# Side-chain changes in a nanobody designed against a RiboL-PSP-HEPN protein

The starting design is a nanobody modelled mainly against a helical surface of a RiboL-PSP-HEPN domain-containing protein from Enterobacterales.

Target sequence: MGSVKSQMMEDEANEDMYEWIRGRASSDVEEGDDEWETLKIQYLNGSHVDYDDWDDVDYTEEIQWYSKEELAFPLFNKQMDEIRNSLTDNNSPIVLKMKFAYIVTLMESCLGDILIGTVFSDVYYLVNAMKKVPELSSTKLTLLEIHNSSDVVKKTVLMILGRVIYHKIDKVIDIYKNVLGEDTPESIKEKKENIKNIVMLRHDIVHRNGFDHAGKEIYITVEVYTKAVDDVVDFVQSMHEYAQWAKANYLFKDSEF

Starting design: EVQLVESGGGLVQAGGSLRLSCAASGFTVSTAIMTWYRQAPGKEREWVAAIAIDGRTKYADSVKGRFTISRDNSKNTVYLQMNSLKPEDTAVYYCNVHYKDSRGYYREYWGQGTQVTVSS

A model of the two together, with the target as the first chain:
């Protein structure tokens, strides 16, 4: 079950796949036929991507941008300060709901940027990601894909990590643990259930037309809003500190030689 | 309250020496990873030297053999002895700490920085 927005995005994605397959399949091939299913597998594996268009894009600069993870957390803090300071003496209930939903979006963006930045900061983290993140460890590249791009491994890692759903908090914490090679700290364990509740409230605002699971209308008071800002900032700070600790500790793992 | 206070910066001639100090309060330096960074104008901050909880040290290639990081647990202070200084060493030097507090929280703090200027 999805919201109207979620359903529209699924419909658009399926329509693109349909058109790609129809343009390549024999005119008498129907959905479900062997040729159709082979083309569907090719589409889902990225064969619909025109590799001739890749050679003009300098992914080195994009990857270098993410490798500067120190920029992600300061930017997030500035954005959250703006969100916190956007309150007035008279706050529209619908606007508070919209801003509340955006708090979760900013969290997702920062958590993704910290992770991607860490993955590209050292080959140790890149290899951990490829070995231990299920979406990465299950990914295959064809010889043509490798031929067409010298950076195809890093581009693929960037694309897949960019598609992770960063409000799925338990999964994100597991990915961080696997990539960083460090046990999840108590600060994150203590905070994660509250963050999951904030994410659920955002889900209900966006996908349940502002009503909770029990059918009761959601009101976002200034107190609830302000607490959510503070709790999300605190959680993201803990995730940032976790990544920074892992990097500092890894420095000395090399000195065993 | 955690504080890191750097001192010992200044103007020095090339080939000279300076000793930077980072006085820590609110945590014990022997339970922390302590790191010196530097940032020259128009450049990104770069890692210089670090001392681990167990006392092992690491140095950036650009400073190996010239700089020595150390700590004095009785004064809760970390030092950076800088010898054979070059104009390229001109920067603001920052003390950084990573430690795990008694509740299992990872913490990071920065000092305010101290200016080092090496004239030719």

Numbering runs sequentially along each chain, without an antibody scheme. All structures and outcomes here come from computational prediction, not laboratory measurement.

The binder's CDR2 loop gathers Ala50, Ala52, Arg56 and Lys58 around target Phe252. Ile33 in CDR1 rests on target Trp245, Ala248 and Asn249, while His98, Tyr105 and Tyr106 in CDR3 cover the neighbouring surface. From the framework, Trp47 meets target Leu251 and Glu44 pairs with target Lys68.

Each trial alters the template, meaning the best design so far, and is compared with it. Below, residues numbered 185 and above belong to the target and all others to the binder.

## Trial 1: serine in place of Tyr105, threonine in place of Glu108

What do two smaller CDR3 side chains do?

Prediction: The modelled interaction gets stronger, and both changes enter the template. Tyr105 lies against Ser187 and Glu190, hydrogen bonding to the latter; serine bonds to Ser187 instead. Position 108 only grazes the target either way, but removing its negative charge may ease repulsion from Glu241. Either change could be responsible.

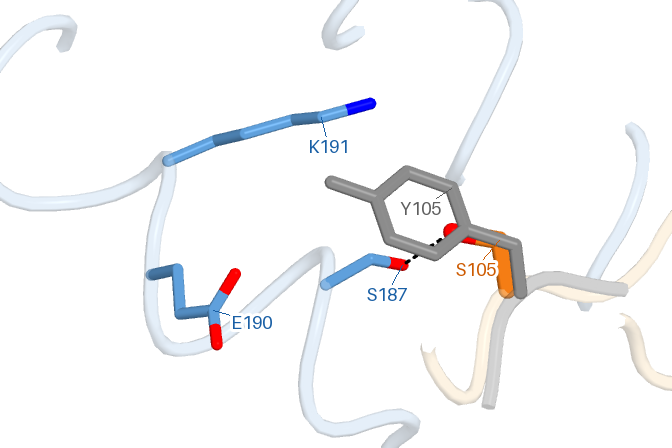
Serine in place of Tyr105 near target Ser187, Glu190 and Lys191, with the old side chain gray, the new one orange and target residues blue. Throughout, dashed lines are the polar contacts of just the one model drawn; the description keeps to bonds found in a majority of the models.

## Trial 2: arginine in place of Lys58, histidine in place of Thr108

How does this pairing of CDR2 and CDR3 changes fare?

Prediction: It is superior by the score and becomes the template. Arginine keeps lysine's contact with Phe252, and its flat, charged tip may suit an aromatic ring. His108 packs against Glu241 and hydrogen bonds to it, where threonine hardly reaches. Ile33 also gains contact with Phe252, and His98 bonds to the Gln244 backbone. The credit cannot be divided.

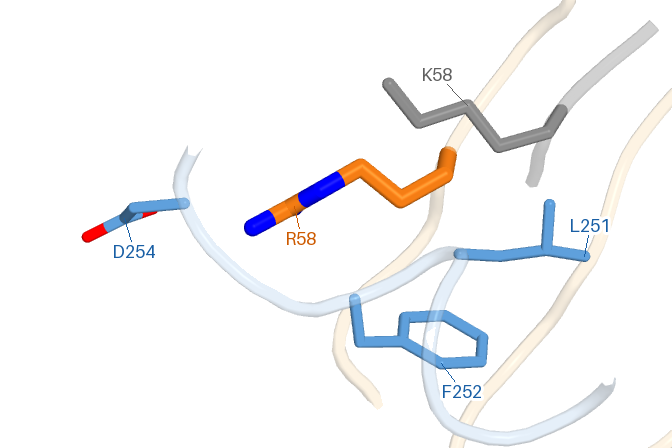
Arginine in place of Lys58, with target Leu251, Phe252 and Asp254.

## Trial 3: histidine in place of Arg58

What does a ring do at this CDR2 position?

Prediction: The change is predicted to destabilize the complex greatly, leaving no reliable pose, so Arg58 stays. Lysine and arginine both reach Phe252. Histidine is shorter and usually neutral, suggesting that length or positive charge matters here.

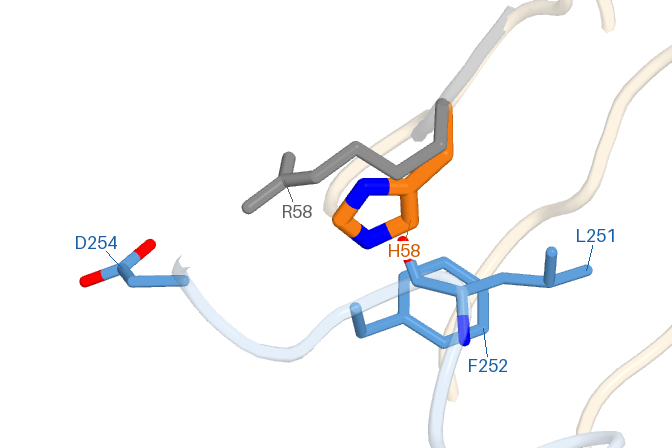
Histidine in place of Arg58, overlaid on the earlier pose, with target Leu251, Phe252 and Asp254.

## Trial 4: phenylalanine in place of Ile33, proline in place of Tyr99

What follows from these changes in CDR1 and CDR3?

Prediction: The variant is far inferior by the score, cannot be placed confidently and is dropped. Ile33 fits against Trp245, Ala248, Asn249 and Phe252, where a ring may be too bulky. Tyr99 only brushes Trp245, but proline could distort the CDR3 backbone.

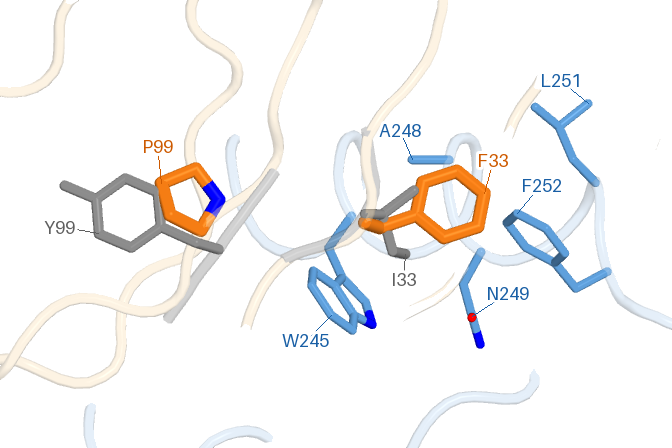
Phenylalanine in place of Ile33 and proline in place of Tyr99, overlaid on the earlier pose, near target Trp245, Ala248, Asn249 and Phe252.

## Trial 5: glycine in place of Ile33, leucine in place of His108

How does the design respond to losing one side chain and making another nonpolar?

Prediction: The modelled interaction gets much weaker, with no dependable pose, and the template stands. Glycine gives up Ile33's hydrophobic packing, while leucine cannot reproduce His108's hydrogen bond to Glu241. Neither loss is tested alone.

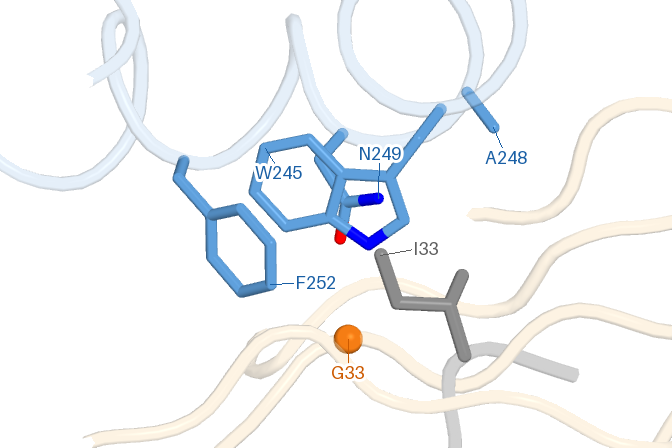
Glycine in place of Ile33, with target Trp245, Ala248, Asn249 and Phe252.

## Trial 6: phenylalanine in place of Ala52

What does a large aromatic group do here in CDR2?

Prediction: It is predicted to destabilize the complex severely, and Ala52 is retained. Alanine's methyl group already touches Phe252, so a ring probably crowds out the target's side chain. No trustworthy pose emerges to confirm this.

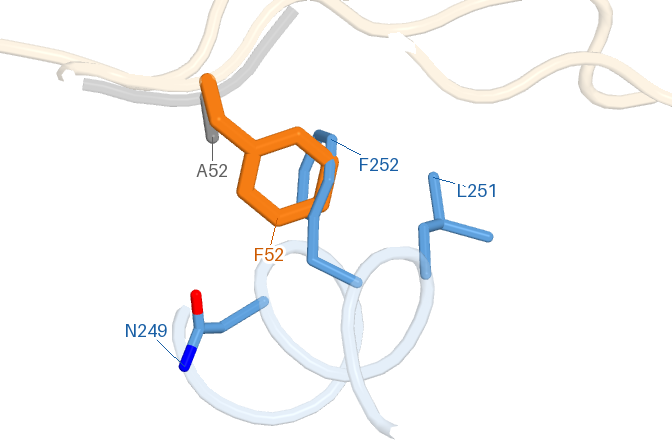
Phenylalanine in place of Ala52, overlaid on the earlier pose, with target Asn249, Leu251 and Phe252.

## Trial 7: serine in place of Gly104, aspartate in place of Tyr106

What happens with two small polar residues in CDR3?

Prediction: Far inferior by the score and lacking a credible pose, the variant is discarded. Tyr106 spans Pro185, Glu241, Tyr242 and Trp245; aspartate removes that ring and brings negative charge near Glu241. Serine might also disturb the backbone hydrogen bond from Gly104 to Ser187.

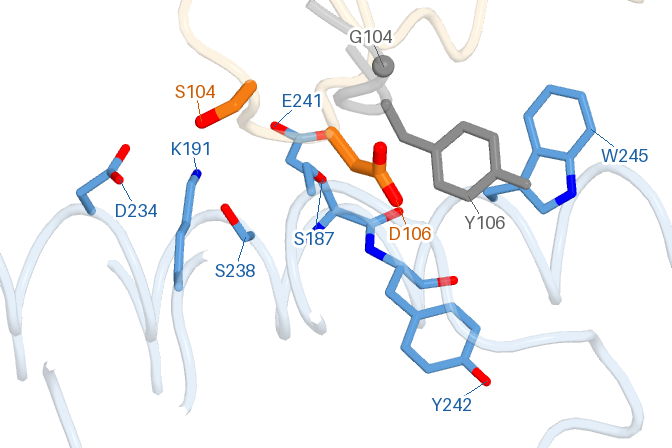
Aspartate in place of Tyr106 and serine in place of Gly104, overlaid on the earlier pose, near target Ser187, Glu241, Tyr242 and Trp245.

## Trial 8: lysine in place of Ala52, glycine in place of Tyr106

What comes of adding bulk in CDR2 and removing it in CDR3?

Prediction: The modelled interaction becomes much weaker and the pose uncertain, so neither change is kept. Lysine puts a long, charged chain where alanine nestles against Phe252, and glycine vacates Tyr106's largely hydrophobic patch. Either might suffice.

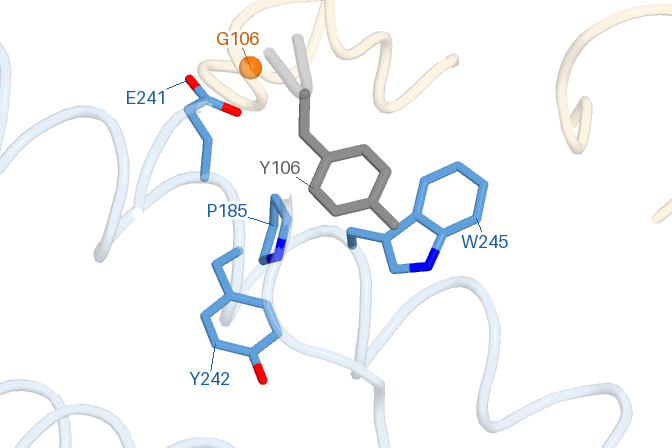
Glycine in place of Tyr106, overlaid on the earlier pose, with target Pro185, Glu241, Tyr242 and Trp245.

## Trial 9: asparagine in place of His98

How does an amide compare with a ring in this part of CDR3?

Prediction: Asparagine is predicted to stabilize the complex and joins the template. His98 packs against Gln244, Trp245 and Ala248 and bonds to the Gln244 backbone. Asn98 keeps the Trp245 and Ala248 contacts and bonds to the Trp245 backbone instead. The smaller group may fit the helix more comfortably. The gain comes even though His108 loses its hydrogen bond to Glu241.

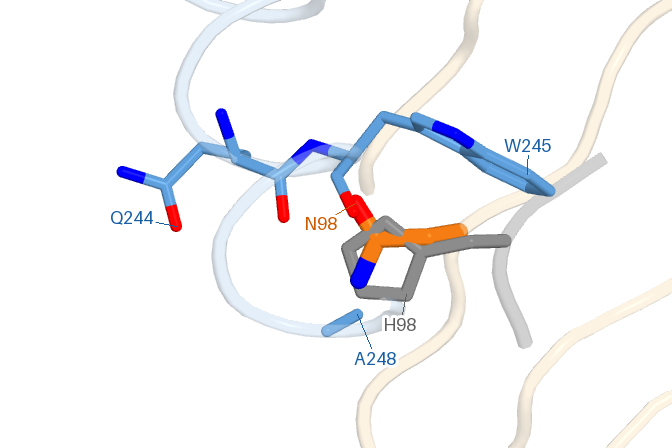
Asparagine in place of His98, with target Gln244, Trp245 and Ala248.

## Trial 10: phenylalanine in place of Ile51, lysine in place of Arg56

What is the effect of these two CDR2 changes?

Prediction: The pair is inferior by the score and is set aside. Position 51 scarcely meets Phe252 with either side chain. Lysine preserves Arg56's packing against Phe252 but loses the hydrogen bond to its backbone. That loss might contribute, as might bulkier Phe51 reshaping the loop.

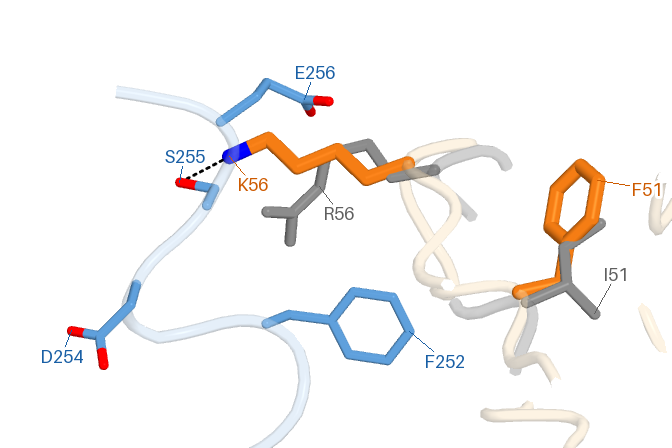
Lysine in place of Arg56 and phenylalanine in place of Ile51, near target Phe252, Asp254, Ser255 and Glu256.

## Trial 11: phenylalanine in place of Tyr106, threonine in place of His108

How do these CDR3 changes fare together?

Prediction: The modelled interaction is about as strong as before, and the template stays. Phenylalanine keeps all of Tyr106's packing partners, suggesting that the ring matters more than the hydroxyl. Thr108 retains histidine's contact with Gln244 and adds Glu241, while Asn98 also reaches Gln244.

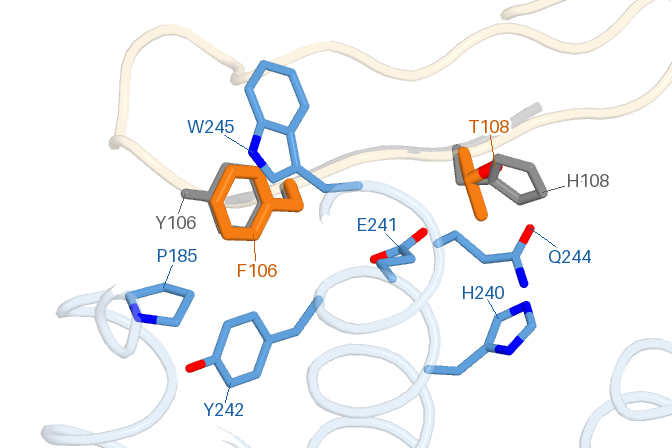
Phenylalanine in place of Tyr106 and threonine in place of His108, near target Pro185, Glu241, Tyr242, Gln244 and Trp245.

## Trial 12: threonine in place of His108

What does this change do alone?

Prediction: It is roughly level by the score, so His108 remains. Thr108 again touches Glu241 as well as Gln244, and Asn98 again meets Gln244. The extra contacts bring no evident benefit, and histidine appears replaceable in this template.

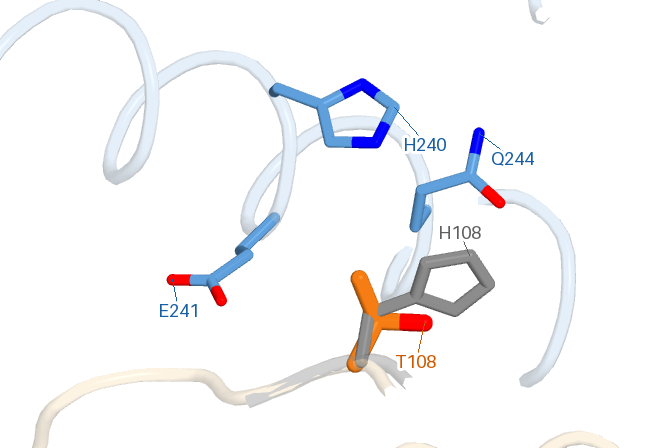
Threonine in place of His108, with target His240, Glu241 and Gln244.

## Trial 13: asparagine in place of Thr57, phenylalanine in place of Tyr106

What happens when a polar swap in CDR2 accompanies the phenylalanine?

Prediction: Predicted stability hardly moves, and neither change is adopted. Threonine and asparagine both only skim Phe252, so position 57 seems peripheral. Phe106 once more covers the same patch as tyrosine.

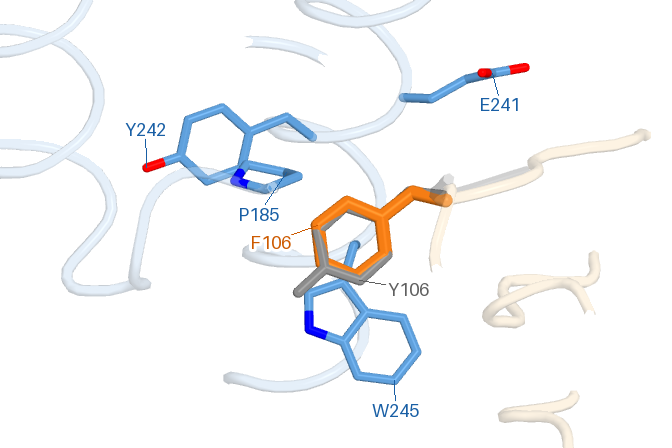
Phenylalanine in place of Tyr106, with target Pro185, Glu241, Tyr242 and Trp245.

## Trial 14: threonine in place of Arg56, tryptophan in place of Tyr99

How do a shorter CDR2 residue and a larger CDR3 ring combine?

Prediction: The modelled interaction gets weaker, leaving the template as it is. Threonine still packs against Phe252 but lacks arginine's bond to its backbone. Tryptophan, like tyrosine, makes only glancing contact with Trp245. The cost could come from either position.

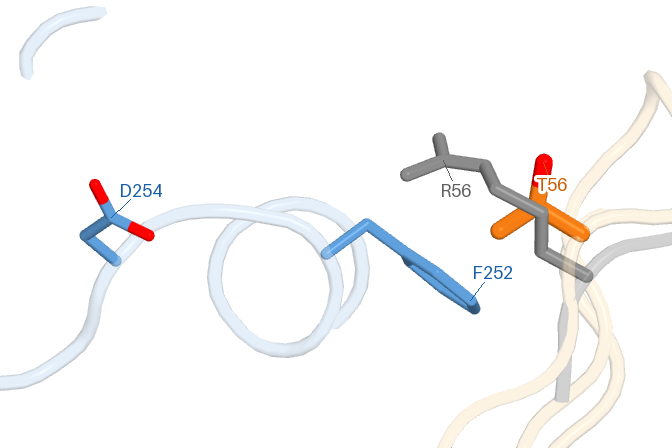
Threonine in place of Arg56, with target Phe252 and Asp254.

## Trial 15: arginine in place of Asn98, aspartate in place of Tyr106

What do two opposite charges do in CDR3?

Prediction: They are predicted to destabilize the complex sharply, yield no convincing pose and are rejected. Arginine may be too long for Asn98's spot against Trp245 and Ala248. Aspartate again removes the ring at 106, so arginine's own effect is unknown.

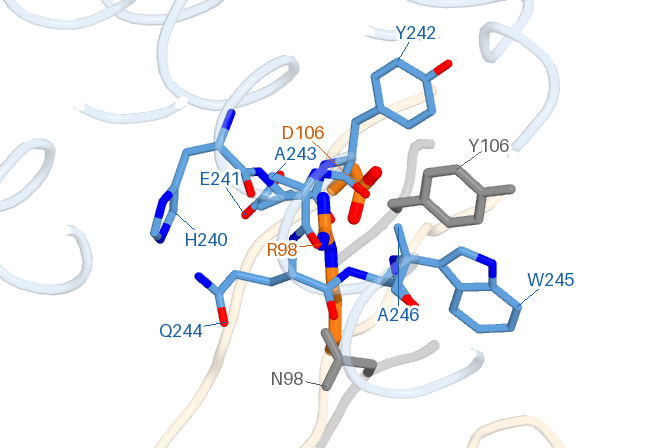
Arginine in place of Asn98 and aspartate in place of Tyr106, overlaid on the earlier pose, near target Glu241, Tyr242, Gln244 and Trp245.

## Trial 16: serine in place of Arg56, phenylalanine in place of Tyr106

How does serine fare in CDR2 alongside this aromatic swap?

Prediction: The score barely separates variant from template, and the template is kept. Phe106 preserves tyrosine's packing. Ser56 touches Phe252 but loses the hydrogen bond to its backbone, just as lysine and threonine do. That loss alone is therefore unlikely to explain trials 10 and 14, where the accompanying changes may matter.

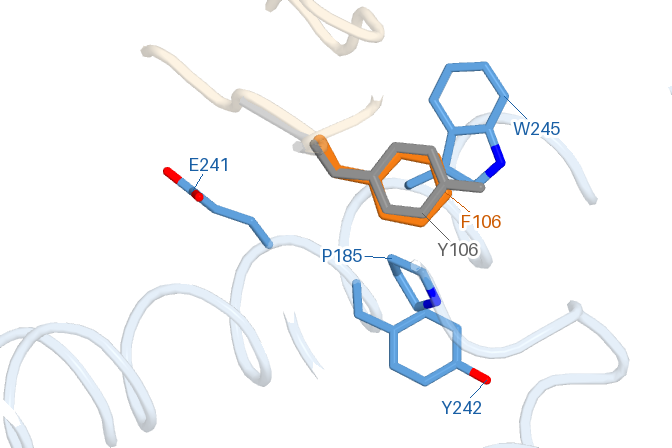
Phenylalanine in place of Tyr106, shown with target Pro185, Glu241, Tyr242 and Trp245.

## Trial 17: aspartate in place of Tyr99, leucine in place of Gly104

What do an acid and a branched side chain do to CDR3?

Prediction: The variant is inferior by the score and is not carried forward. Position 99 still only brushes Trp245, but the binder shifts. Whereas Gly104 lightly touches Pro185 and Ser187, Leu104 bonds through its backbone to Gln237. Asn98 gains a bond to the Gln244 backbone, and Asp101's backbone bonds to Ser187. Tyr106, however, loses Pro185, Glu241 and Tyr242, which probably outweighs the new bonds.

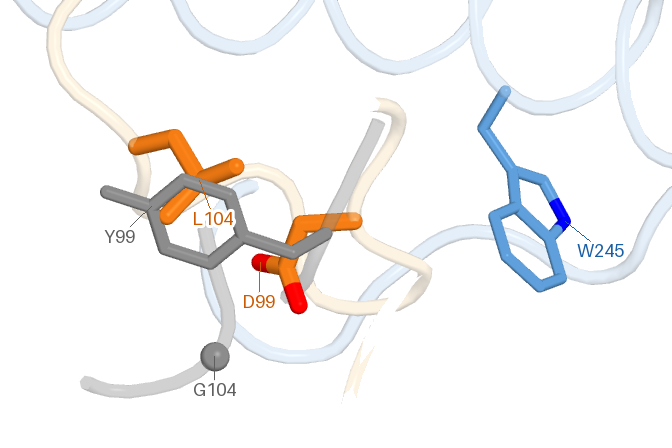
Leucine in place of Gly104 and aspartate in place of Tyr99 near target Trp245, with the earlier binder overlaid on the new pose.

## The resulting design

The best design is the template from trial 9, carrying Arg58, Asn98, Ser105 and His108. It is far superior to the start by the score, and its interface is predicted with confidence.

Final design: EVQLVESGGGLVQAGGSLRLSCAASGFTVSTAIMTWYRQAPGKEREWVAAIAIDGRTRYADSVKGRFTISRDNSKNTVYLQMNSLKPEDTAVYYCNVNYKDSRGSYRHYWGQGTQVTVSS

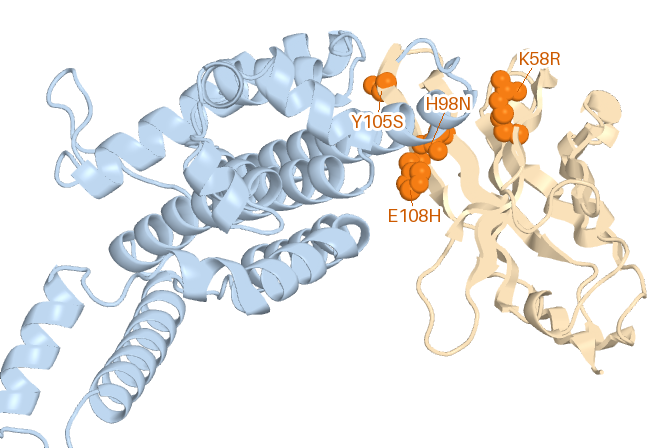
The whole final complex, with the target pale blue, the binder pale orange and side chains that differ from the start as orange spheres.

## What this target wants from a binder

The predictions favor close packing around target Trp245 and Phe252. Phe252 is enclosed by small Ala50 and Ala52 and the longer Arg56 and Arg58, with Trp47 on neighbouring Leu251. Position 58 appears to need a long, positive side chain, and in the final model its arginine forms a salt bridge with Asp254, as Arg107 does with Glu241.

Along the Trp245 helix, the predictions favor isoleucine at 33, compact asparagine at 98 and an aromatic ring at 106, either tyrosine or phenylalanine. Position 108 accepts histidine or threonine, and 57 seems tolerant.

The clearest changes to avoid are bulk at 52 and histidine at 58. Removing the ring at 106, or replacing Ile33 with glycine or phenylalanine, also accompanies large predicted losses, though always alongside a second change.